Interviewer: The target is a metallopeptidase family protein from the unclassified Parcubacteria group.

Target sequence: MTSTPEADFETMIADAVNALPEQIRAKIKNVAFLIDAEKRGNLLGLYHGLPNPLKPFAPNALPDTITIYQRVVETEAKRLGEPVAKAAKRVVWHEIGHYFGFGEKKIRELEKKWEKDKRLE

Starting binder sequence: MKKGMSQEEQAEYLVKQAEKINKMYQKAMASGGNYSEEEKQEYLKQYKQLDKDQDELIDNPDNDPSFVISVILILLILLFQ

Predicted complex (target, then binder):
Amino acid sequence: MTSTPEADFETMIADAVNALPEQIRAKIKNVAFLIDAEKRGNLLGLYHGLPNPLKPFAPNALPDTITIYQRVVETEAKRLGEPVAKAAKRVVWHEIGHYFGFGEKKIRELEKKWEKDKRLE
Amino acid sequence: MKKGMSQEEQAEYLVKQAEKINKMYQKAMASGGNYSEEEKQEYLKQYKQLDKDQDELIDNPDNDPSFVISVILILLILLFQ
Repeated sequence: MTSTPEADFETMIADAVNALPEQIRAKIKNVAFLIDAEKRGNLLGLYHGLPNPLKPFAPNALPDTITIYQRVVETEAKRLGEPVAKAAKRVVWHEIGHYFGFGEKKIRELEKKWEKDKRLE
Repeated sequence: MKKGMSQEEQAEYLVKQAEKINKMYQKAMASGGNYSEEEKQEYLKQYKQLDKDQDELIDNPDNDPSFVISVILILLILLFQ
């Protein structure tokens, strides 16, 4: 069985960002979304940057990055028996939580609600 | 937060704190780097306290989980308006 083509995975990431509630999406600024198509392991995504609450104190900061590790996401989707697009969306929204300065506990609670409300579908 | 608050009282308190923090955030954004170290540390202190109070909202077994999540989302909107 073949892996997801990289161009299709890029579309999944873009769709995941566009699916955010508008009030949240409008607050995301100066973030580069990157896809790593080769790395394996257990790291699904990575936010790198100065979380938004600290940005007033670093006006010349470089853009934040959110990296999504395609092969890890595909492996996780297979393990859970879910579409790759759903797993990708969960990871994108998780890393956006870090952009807003949320800790893992708060992000996990949001993920429970997203799953309950079928927002990741 | 104070012991014995209803979930609605907890939310009202948190909203007030987020609005206070947003005023400090907007002042810092408008300053062009002209803020004191005292102003920066007070903002960070208030933000850290709000984060701890949100954990208390989450951990309170009397609070409805859907209400809690809605409050957290409202606070995010208020903090960064």

Designer: Every structure and binding effect discussed here is computed, and none is measured.

Interviewer: Should the binder swaps Tyr35Met and Lys40Tyr go into affinity maturation?

Designer: No, they are predicted to undermine binding. One removes an aromatic ring from a loop, and the other replaces a positive charge with a ring in helix 2. Neither the start nor this mutant has a reliable placement on the target, so contacts cannot explain the loss. The start remains our working design.

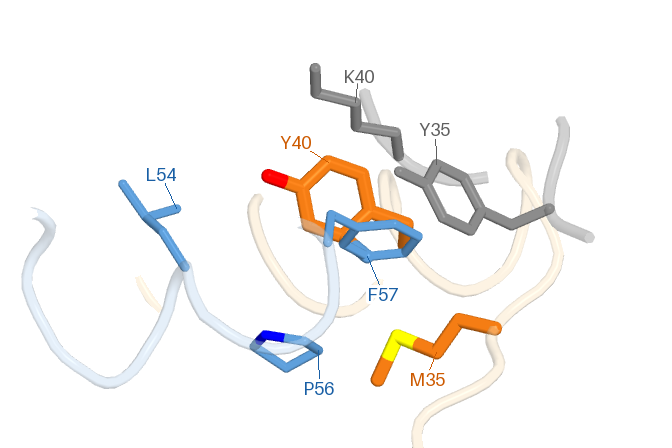
Tyr35Met and Lys40Tyr are shown near target Leu54, Pro56 and Phe57, with old side chains gray, new ones orange and target residues blue. The close-ups each come from a single predicted structure, whose polar contacts are dashed; some don't hold up in repeat predictions, and the text doesn't count them.

Interviewer: Is the mutant with Ile58Met and Phe80Leu expected to keep, gain or lose binding?

Designer: It is likely to keep about the same predicted binding. These swaps, in helices 2 and 3, change shape while staying hydrophobic. The binder still has no settled position, and neither is carried forward.

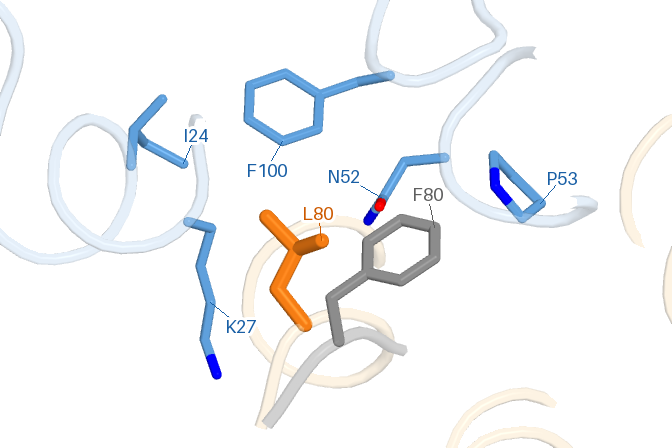
Phe80Leu is shown with target Ile24, Lys27, Asn52, Pro53 and Phe100.

Interviewer: Would Asp51Phe disrupt binding?

Designer: Yes, the prediction is worse. A small, negatively charged side chain in helix 2 becomes a large nonpolar ring. With the docking uncertain, I cannot tell whether the added bulk or the missing charge matters.

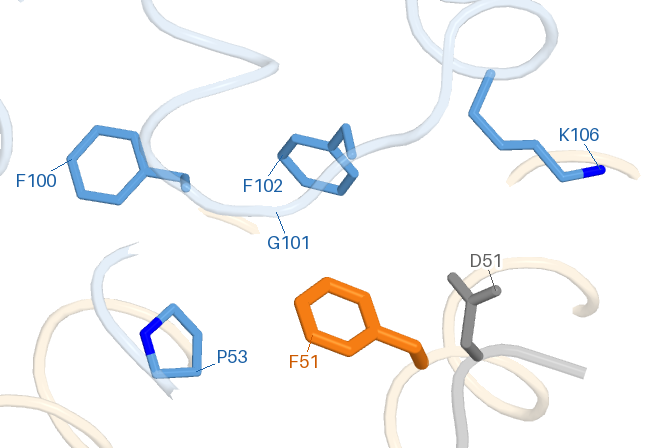
Asp51Phe is shown with target Pro53, Phe100, Gly101, Phe102 and Lys106.

Interviewer: Does binding get worse or better with Asp51Ile?

Designer: Worse, according to the prediction. Isoleucine is smaller than phenylalanine, so the trouble seems to go beyond fitting a ring. There are still no dependable contacts to inspect.

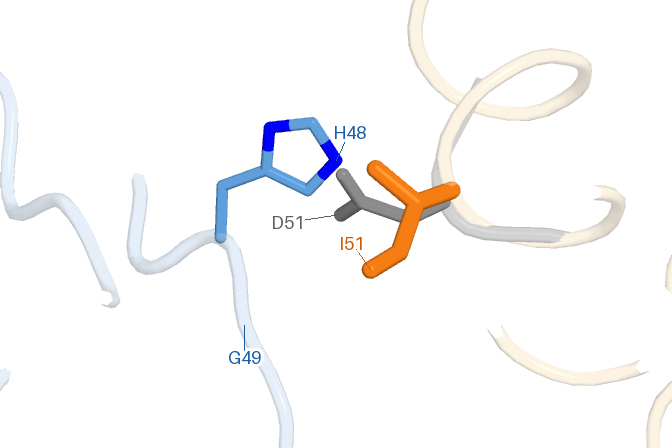
Asp51Ile is shown near target His48 and Gly49, with the old binder overlaid on the new pose.

Interviewer: If Tyr43Phe went into the binder, would the complex be more or less stable?

Designer: Less stable, as modelled. This helix 2 swap keeps the ring and removes only its hydroxyl. That suggests a useful hydrogen bond, though the placement is too uncertain to name a partner.

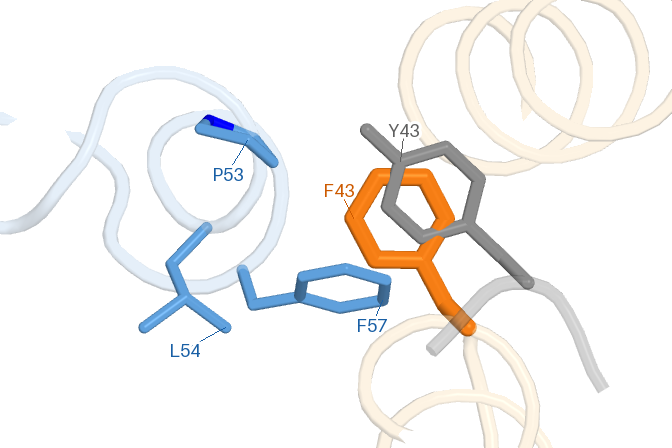
Tyr43Phe is shown with target Pro53, Leu54 and Phe57.

Interviewer: Predict the consequence of Asp51Leu for target engagement.

Designer: Probably weaker engagement, again without a trustworthy pose. Three differently shaped hydrophobic replacements all fare worse, so I infer that the aspartate's charge or polarity is useful. Asp51 stays.

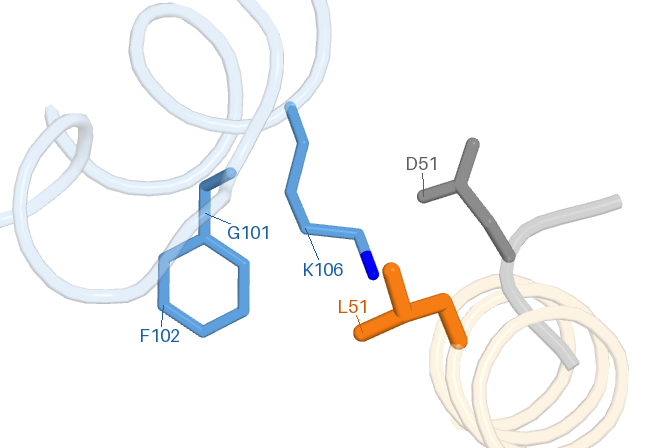
Asp51Leu is shown with target Gly101, Phe102 and Lys106.

Interviewer: Does Lys40His belong in the affinity-maturation round?

Designer: No, it looks harmful to predicted binding. Histidine is shorter, more rigid and usually uncharged. Both mutants that replace this lysine with a ring fare worse, but neither docks clearly enough to show why.

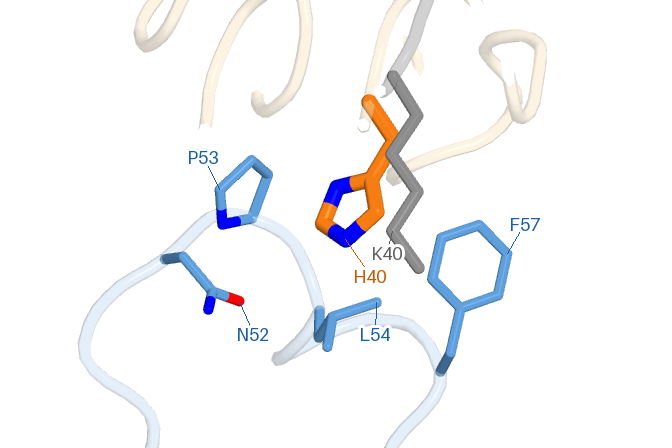
Lys40His is shown with target Asn52, Pro53, Leu54 and Phe57.

Interviewer: Should I expect Ser66Tyr to keep, gain or lose binding?

Designer: Expect it to keep roughly the same binding. A much larger side chain in helix 3 brings neither an evident penalty nor a defined interface, so the working design retains serine.

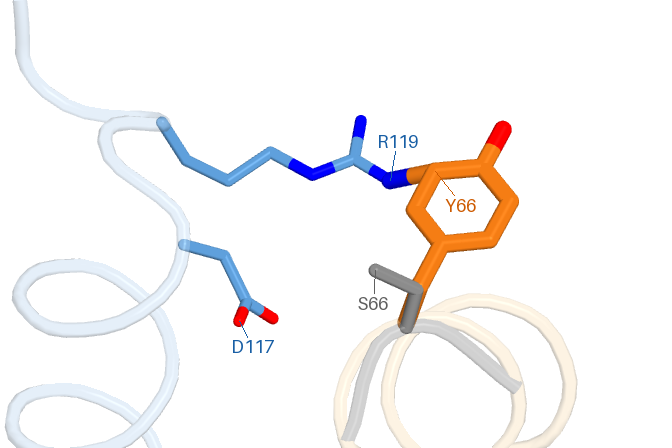
Ser66Tyr is shown near target Asp117 and Arg119, with the old binder overlaid on the new pose.

Interviewer: Would Ser70Glu together with Ile72Asp disrupt binding?

Designer: Yes, binding is predicted to suffer. Helix 3 gains two negative charges and loses a hydrophobic side chain. Burying a charge is costly, and aspartate suits helices poorly, but with two swaps and no firm pose these are only possible causes.

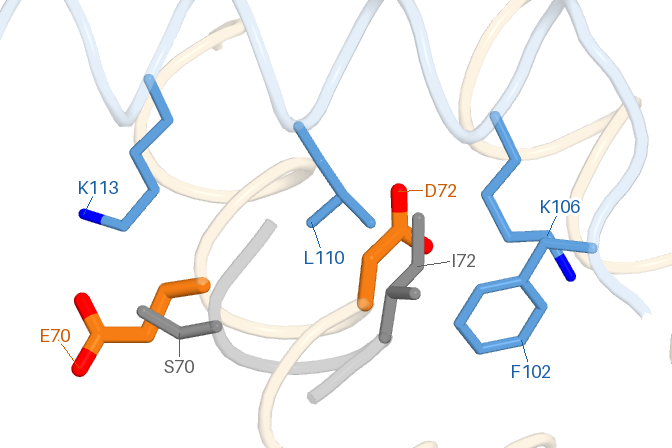
Ser70Glu and Ile72Asp are shown with target Phe102, Lys106, Leu110 and Lys113.

Interviewer: Is binding worse or better with Ser70Gly?

Designer: Most likely neither, in the model. The serine side chain appears dispensable while the binder's placement is unresolved. Removing it offers no advantage, so the working design is unchanged.

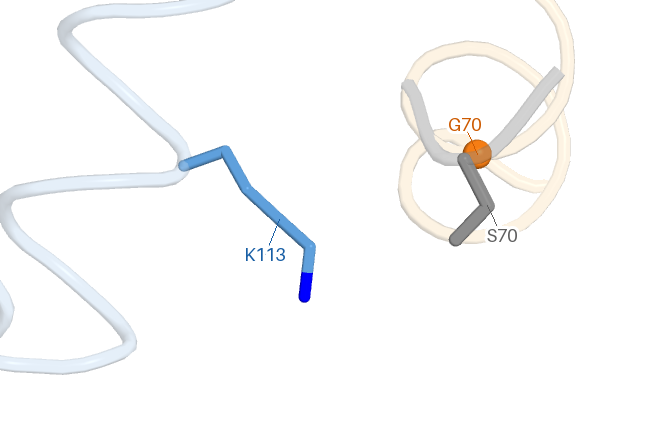
Ser70Gly is shown with target Lys113.

Interviewer: With Tyr43Gln and Asp51Ala, would the complex be more or less stable?

Designer: Less stable, the prediction says. Helix 2 loses both an aromatic ring and a negative charge. This agrees with earlier losses at both positions, although I cannot divide the blame or point to a reliable contact.

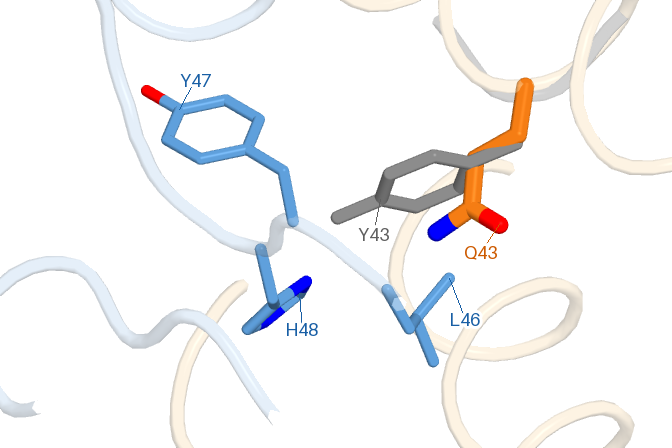
Tyr43Gln is shown near target Leu46, Tyr47 and His48, with the old binder overlaid on the new pose.

Interviewer: What do you predict Ile58Trp does to target engagement?

Designer: Probably nothing much. Even this large ring leaves the binder without a convincing placement, so the apparent tolerance says little about what would fit in a well-formed interface. Isoleucine stays.

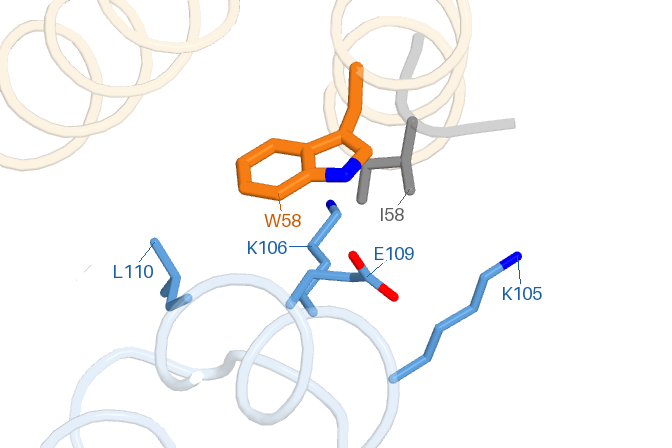
Ile58Trp is shown with target Lys105, Lys106, Glu109 and Leu110.

Interviewer: Should Val15Leu go into affinity maturation?

Designer: Yes, it is predicted to boost binding, and it enters the working design. The binder now takes a defined position, yet Leu15, in helix 1, makes no consistent contact with the target. The effect is presumably indirect. Leucine favors helices more than valine does and may improve the binder's own packing.

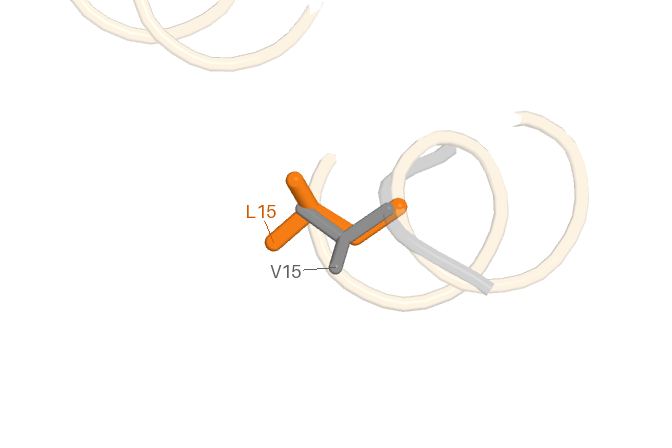
Val15Leu is shown with no target residue close enough to draw.

Interviewer: Is the mutant adding Gln54Lys and Leu73Phe expected to keep, gain or lose binding?

Designer: It is expected to gain a great deal, and both swaps join the working design. In helix 3, Leu73 has no lasting target contact, whereas Phe73 lies against target Leu20, Pro21 and Ile24. The broad ring plausibly reaches a hydrophobic patch that leucine cannot. In helix 2, Gln54 only grazes target Lys106, while Lys54 rests on target Phe102, presumably using its hydrocarbon stem.

Interviewer: Does the rest of the interface respond?

Designer: Binder Asp59 gains a salt bridge to target Lys106, and binder Ile69 and Ile77 meet target Asp117 and Ile24, respectively. Meanwhile, binder Ala28 and Met29 lose their contacts with target Phe57 and Pro56, and binder Tyr43 loses a hydrogen bond to the backbone of target Pro53. The credit belongs to the pair, since neither swap is tested alone.

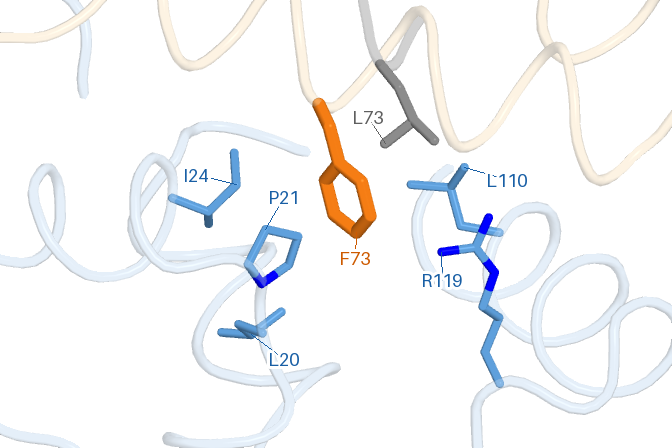
Leu73Phe is shown with target Leu20, Pro21, Ile24, Leu110 and Arg119.

Interviewer: Would Tyr43Phe disrupt binding in this working design?

Designer: Yes, severely, according to the prediction. Tyr43 sits against target Phe57, and phenylalanine could in principle do the same, yet the mutant has no reliable pose. The hydroxyl seems to matter in both backgrounds. It has no listed hydrogen bond to the target in this working design, so the contacts do not fully explain the loss.

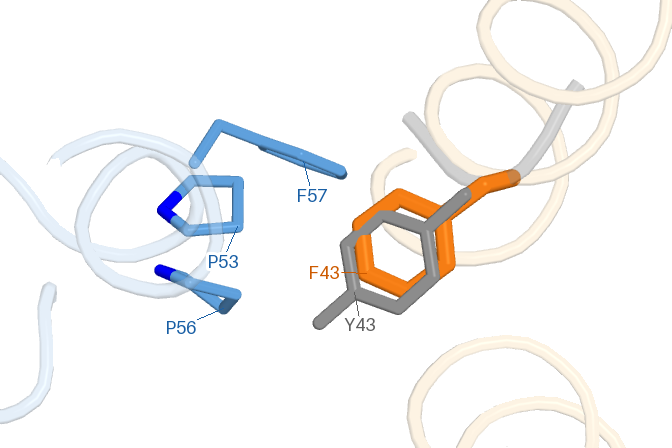
Tyr43Phe is shown with target Pro53, Pro56 and Phe57, with the mutant overlaid on the earlier design's pose.

Interviewer: Does binding get worse or better with Ile58Leu?

Designer: Much worse, as modelled. Ile58 nestles against target Lys106, Leu110 and Lys113, and its backbone hydrogen-bonds to that Lys113. With leucine, the placement becomes uncertain. The two side chains are the same size but branch at different points, so shape probably matters here. Methionine and tryptophan may have looked neutral because those designs had no settled interface to lose.

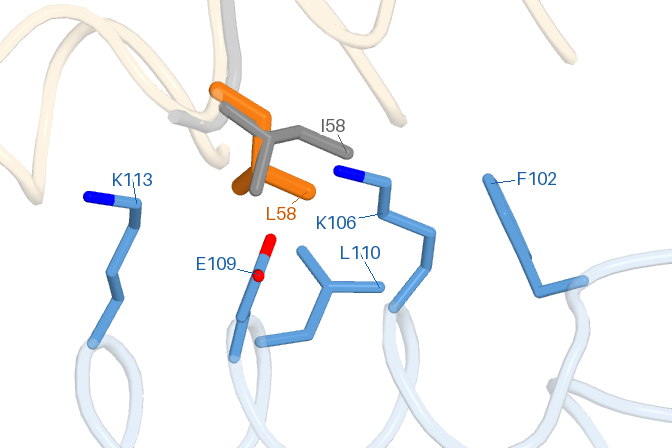
Ile58Leu is shown with target Phe102, Lys106, Glu109, Leu110 and Lys113.

Interviewer: If Lys54Ala and Ser66Glu went in, would the complex be more or less stable?

Designer: Far less stable, in the prediction. Ala54 touches target Lys106 instead of Phe102. Ser66 only brushes target Asp117 and Arg119, while Glu66 packs and forms a salt bridge with target Lys116. The binder shifts, gaining helix 1 contacts with target Asn52 and Pro56. However, binder Asp55 stops packing against target Lys106, and binder Ile58 loses its contact with target Leu110 and its hydrogen bond to target Lys113. Either swap could be responsible, but the new salt bridge evidently does not compensate. Both are left out.

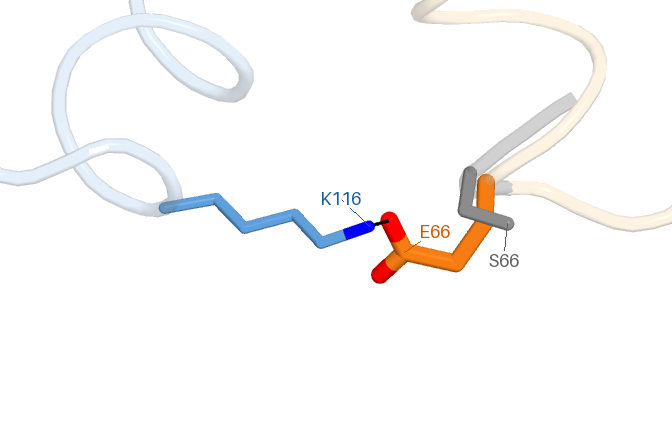
Ser66Glu is shown with target Lys116, with the old binder overlaid on the new pose.

Interviewer: Predict the consequence of Ile77Gln and Phe80Tyr for target engagement.

Designer: Probably much weaker engagement. Near the end of helix 3, Ile77 lies against target Gln23 and Ile24, and Phe80 against target Asn52 and Phe100. Both binder residues also hydrogen-bond through their backbones to target Lys27. The mutant has no dependable placement. Each swap adds a polar group, which may be costly to bury against a partly hydrophobic surface, though their effects cannot be separated.

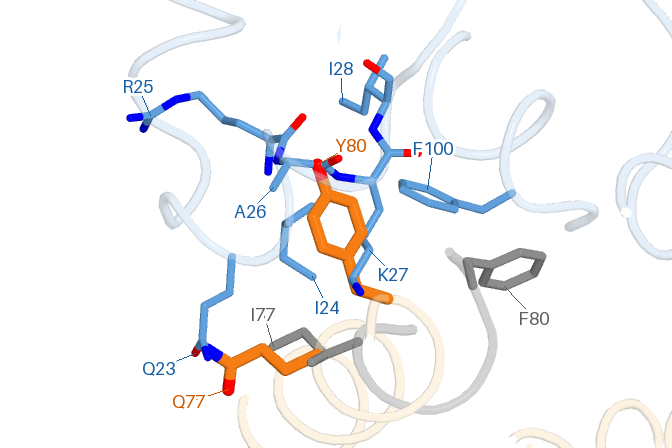
Ile77Gln and Phe80Tyr are shown with target Gln23, Ile24, Lys27 and Phe100, with the mutant overlaid on the earlier design's pose.

Interviewer: Should Lys54Met go into affinity maturation?

Designer: Yes, it is predicted to improve binding, and it is carried forward. Like lysine, methionine rests on target Phe102. It offers a long, flexible side chain without a charge, which likely suits an aromatic neighbor close to the positive target Lys106. Binder Met29 regains target Pro56, and binder Tyr43 and Tyr47 hydrogen-bond to the backbones of target Pro53 and Phe100, respectively. In exchange, binder Asp55 stops packing on target Lys106, binder Asp59 loses its salt bridge to that lysine, and binder Ile58 stops packing on target Lys113.

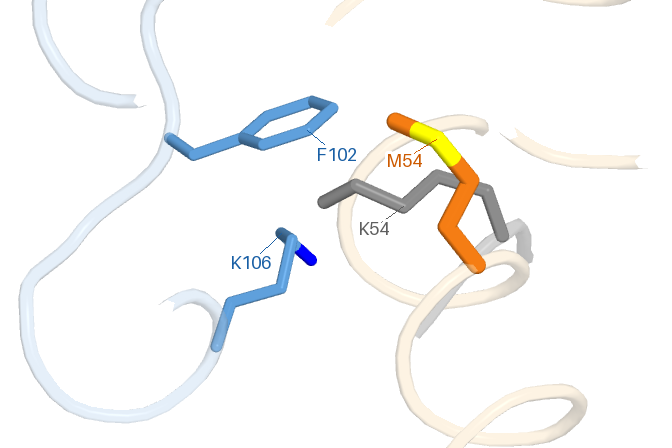
Lys54Met is shown with target Phe102 and Lys106.

Interviewer: Which design comes out best overall?

Designer: That last mutant, which differs from the start by Val15Leu, Gln54Met and Leu73Phe. Its predicted binding is far better than the start's, and its interface is modelled with confidence.

Final binder sequence: MKKGMSQEEQAEYLLKQAEKINKMYQKAMASGGNYSEEEKQEYLKQYKQLDKDMDELIDNPDNDPSFVISVIFILLILLFQ

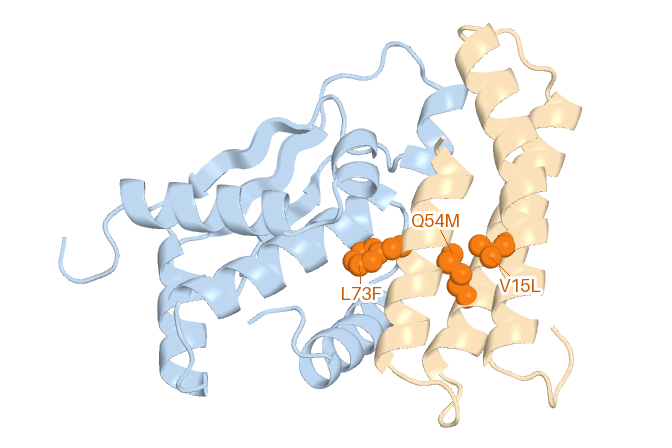
The whole final complex is shown with the target pale blue, the binder pale orange and the side chains that differ from the start as orange spheres.

Interviewer: So what does this target want from a binder?

Designer: The predictions favor a hydrophobic center. Binder Phe73 covers target Leu20, Pro21, Ile24 and Trp93, while binder Met54, Ile72 and Leu76 gather around target Phe102. Binder Ile77 and Phe80 extend that surface over target Ile24 and Phe100. This suggests an aromatic ring at 73, a long uncharged side chain at 54, and nonpolar residues at the others. Position 58 favors isoleucine over leucine against target Leu110 and the neighboring lysines.

Beside this center, the models favor tyrosines at binder positions 43 and 47, which combine packing on target Pro53 with hydrogen bonds to the target backbone. Binder Tyr25, Ala28 and Met29 cover target Pro56, and binder Tyr35, Lys40 and Leu44 join Tyr43 around target Phe57. Acidic side chains suit the target's lysines: binder Asp51 and Asp55 pair with target Lys106, and binder Asp59 with target Lys105, although it also sits near the like-charged target Glu109. Away from the interface, leucine is favored over valine at binder position 15.

Interviewer: And what should a binder avoid?

Designer: The predictions argue against making Asp51 hydrophobic, removing the hydroxyl of Tyr43 or replacing Lys40 with histidine. Paired swaps also suggest caution about polar groups at positions 72, 77 and 80, and about shortening position 54. Even a new salt bridge can come with weaker predicted binding when the packing around it is lost.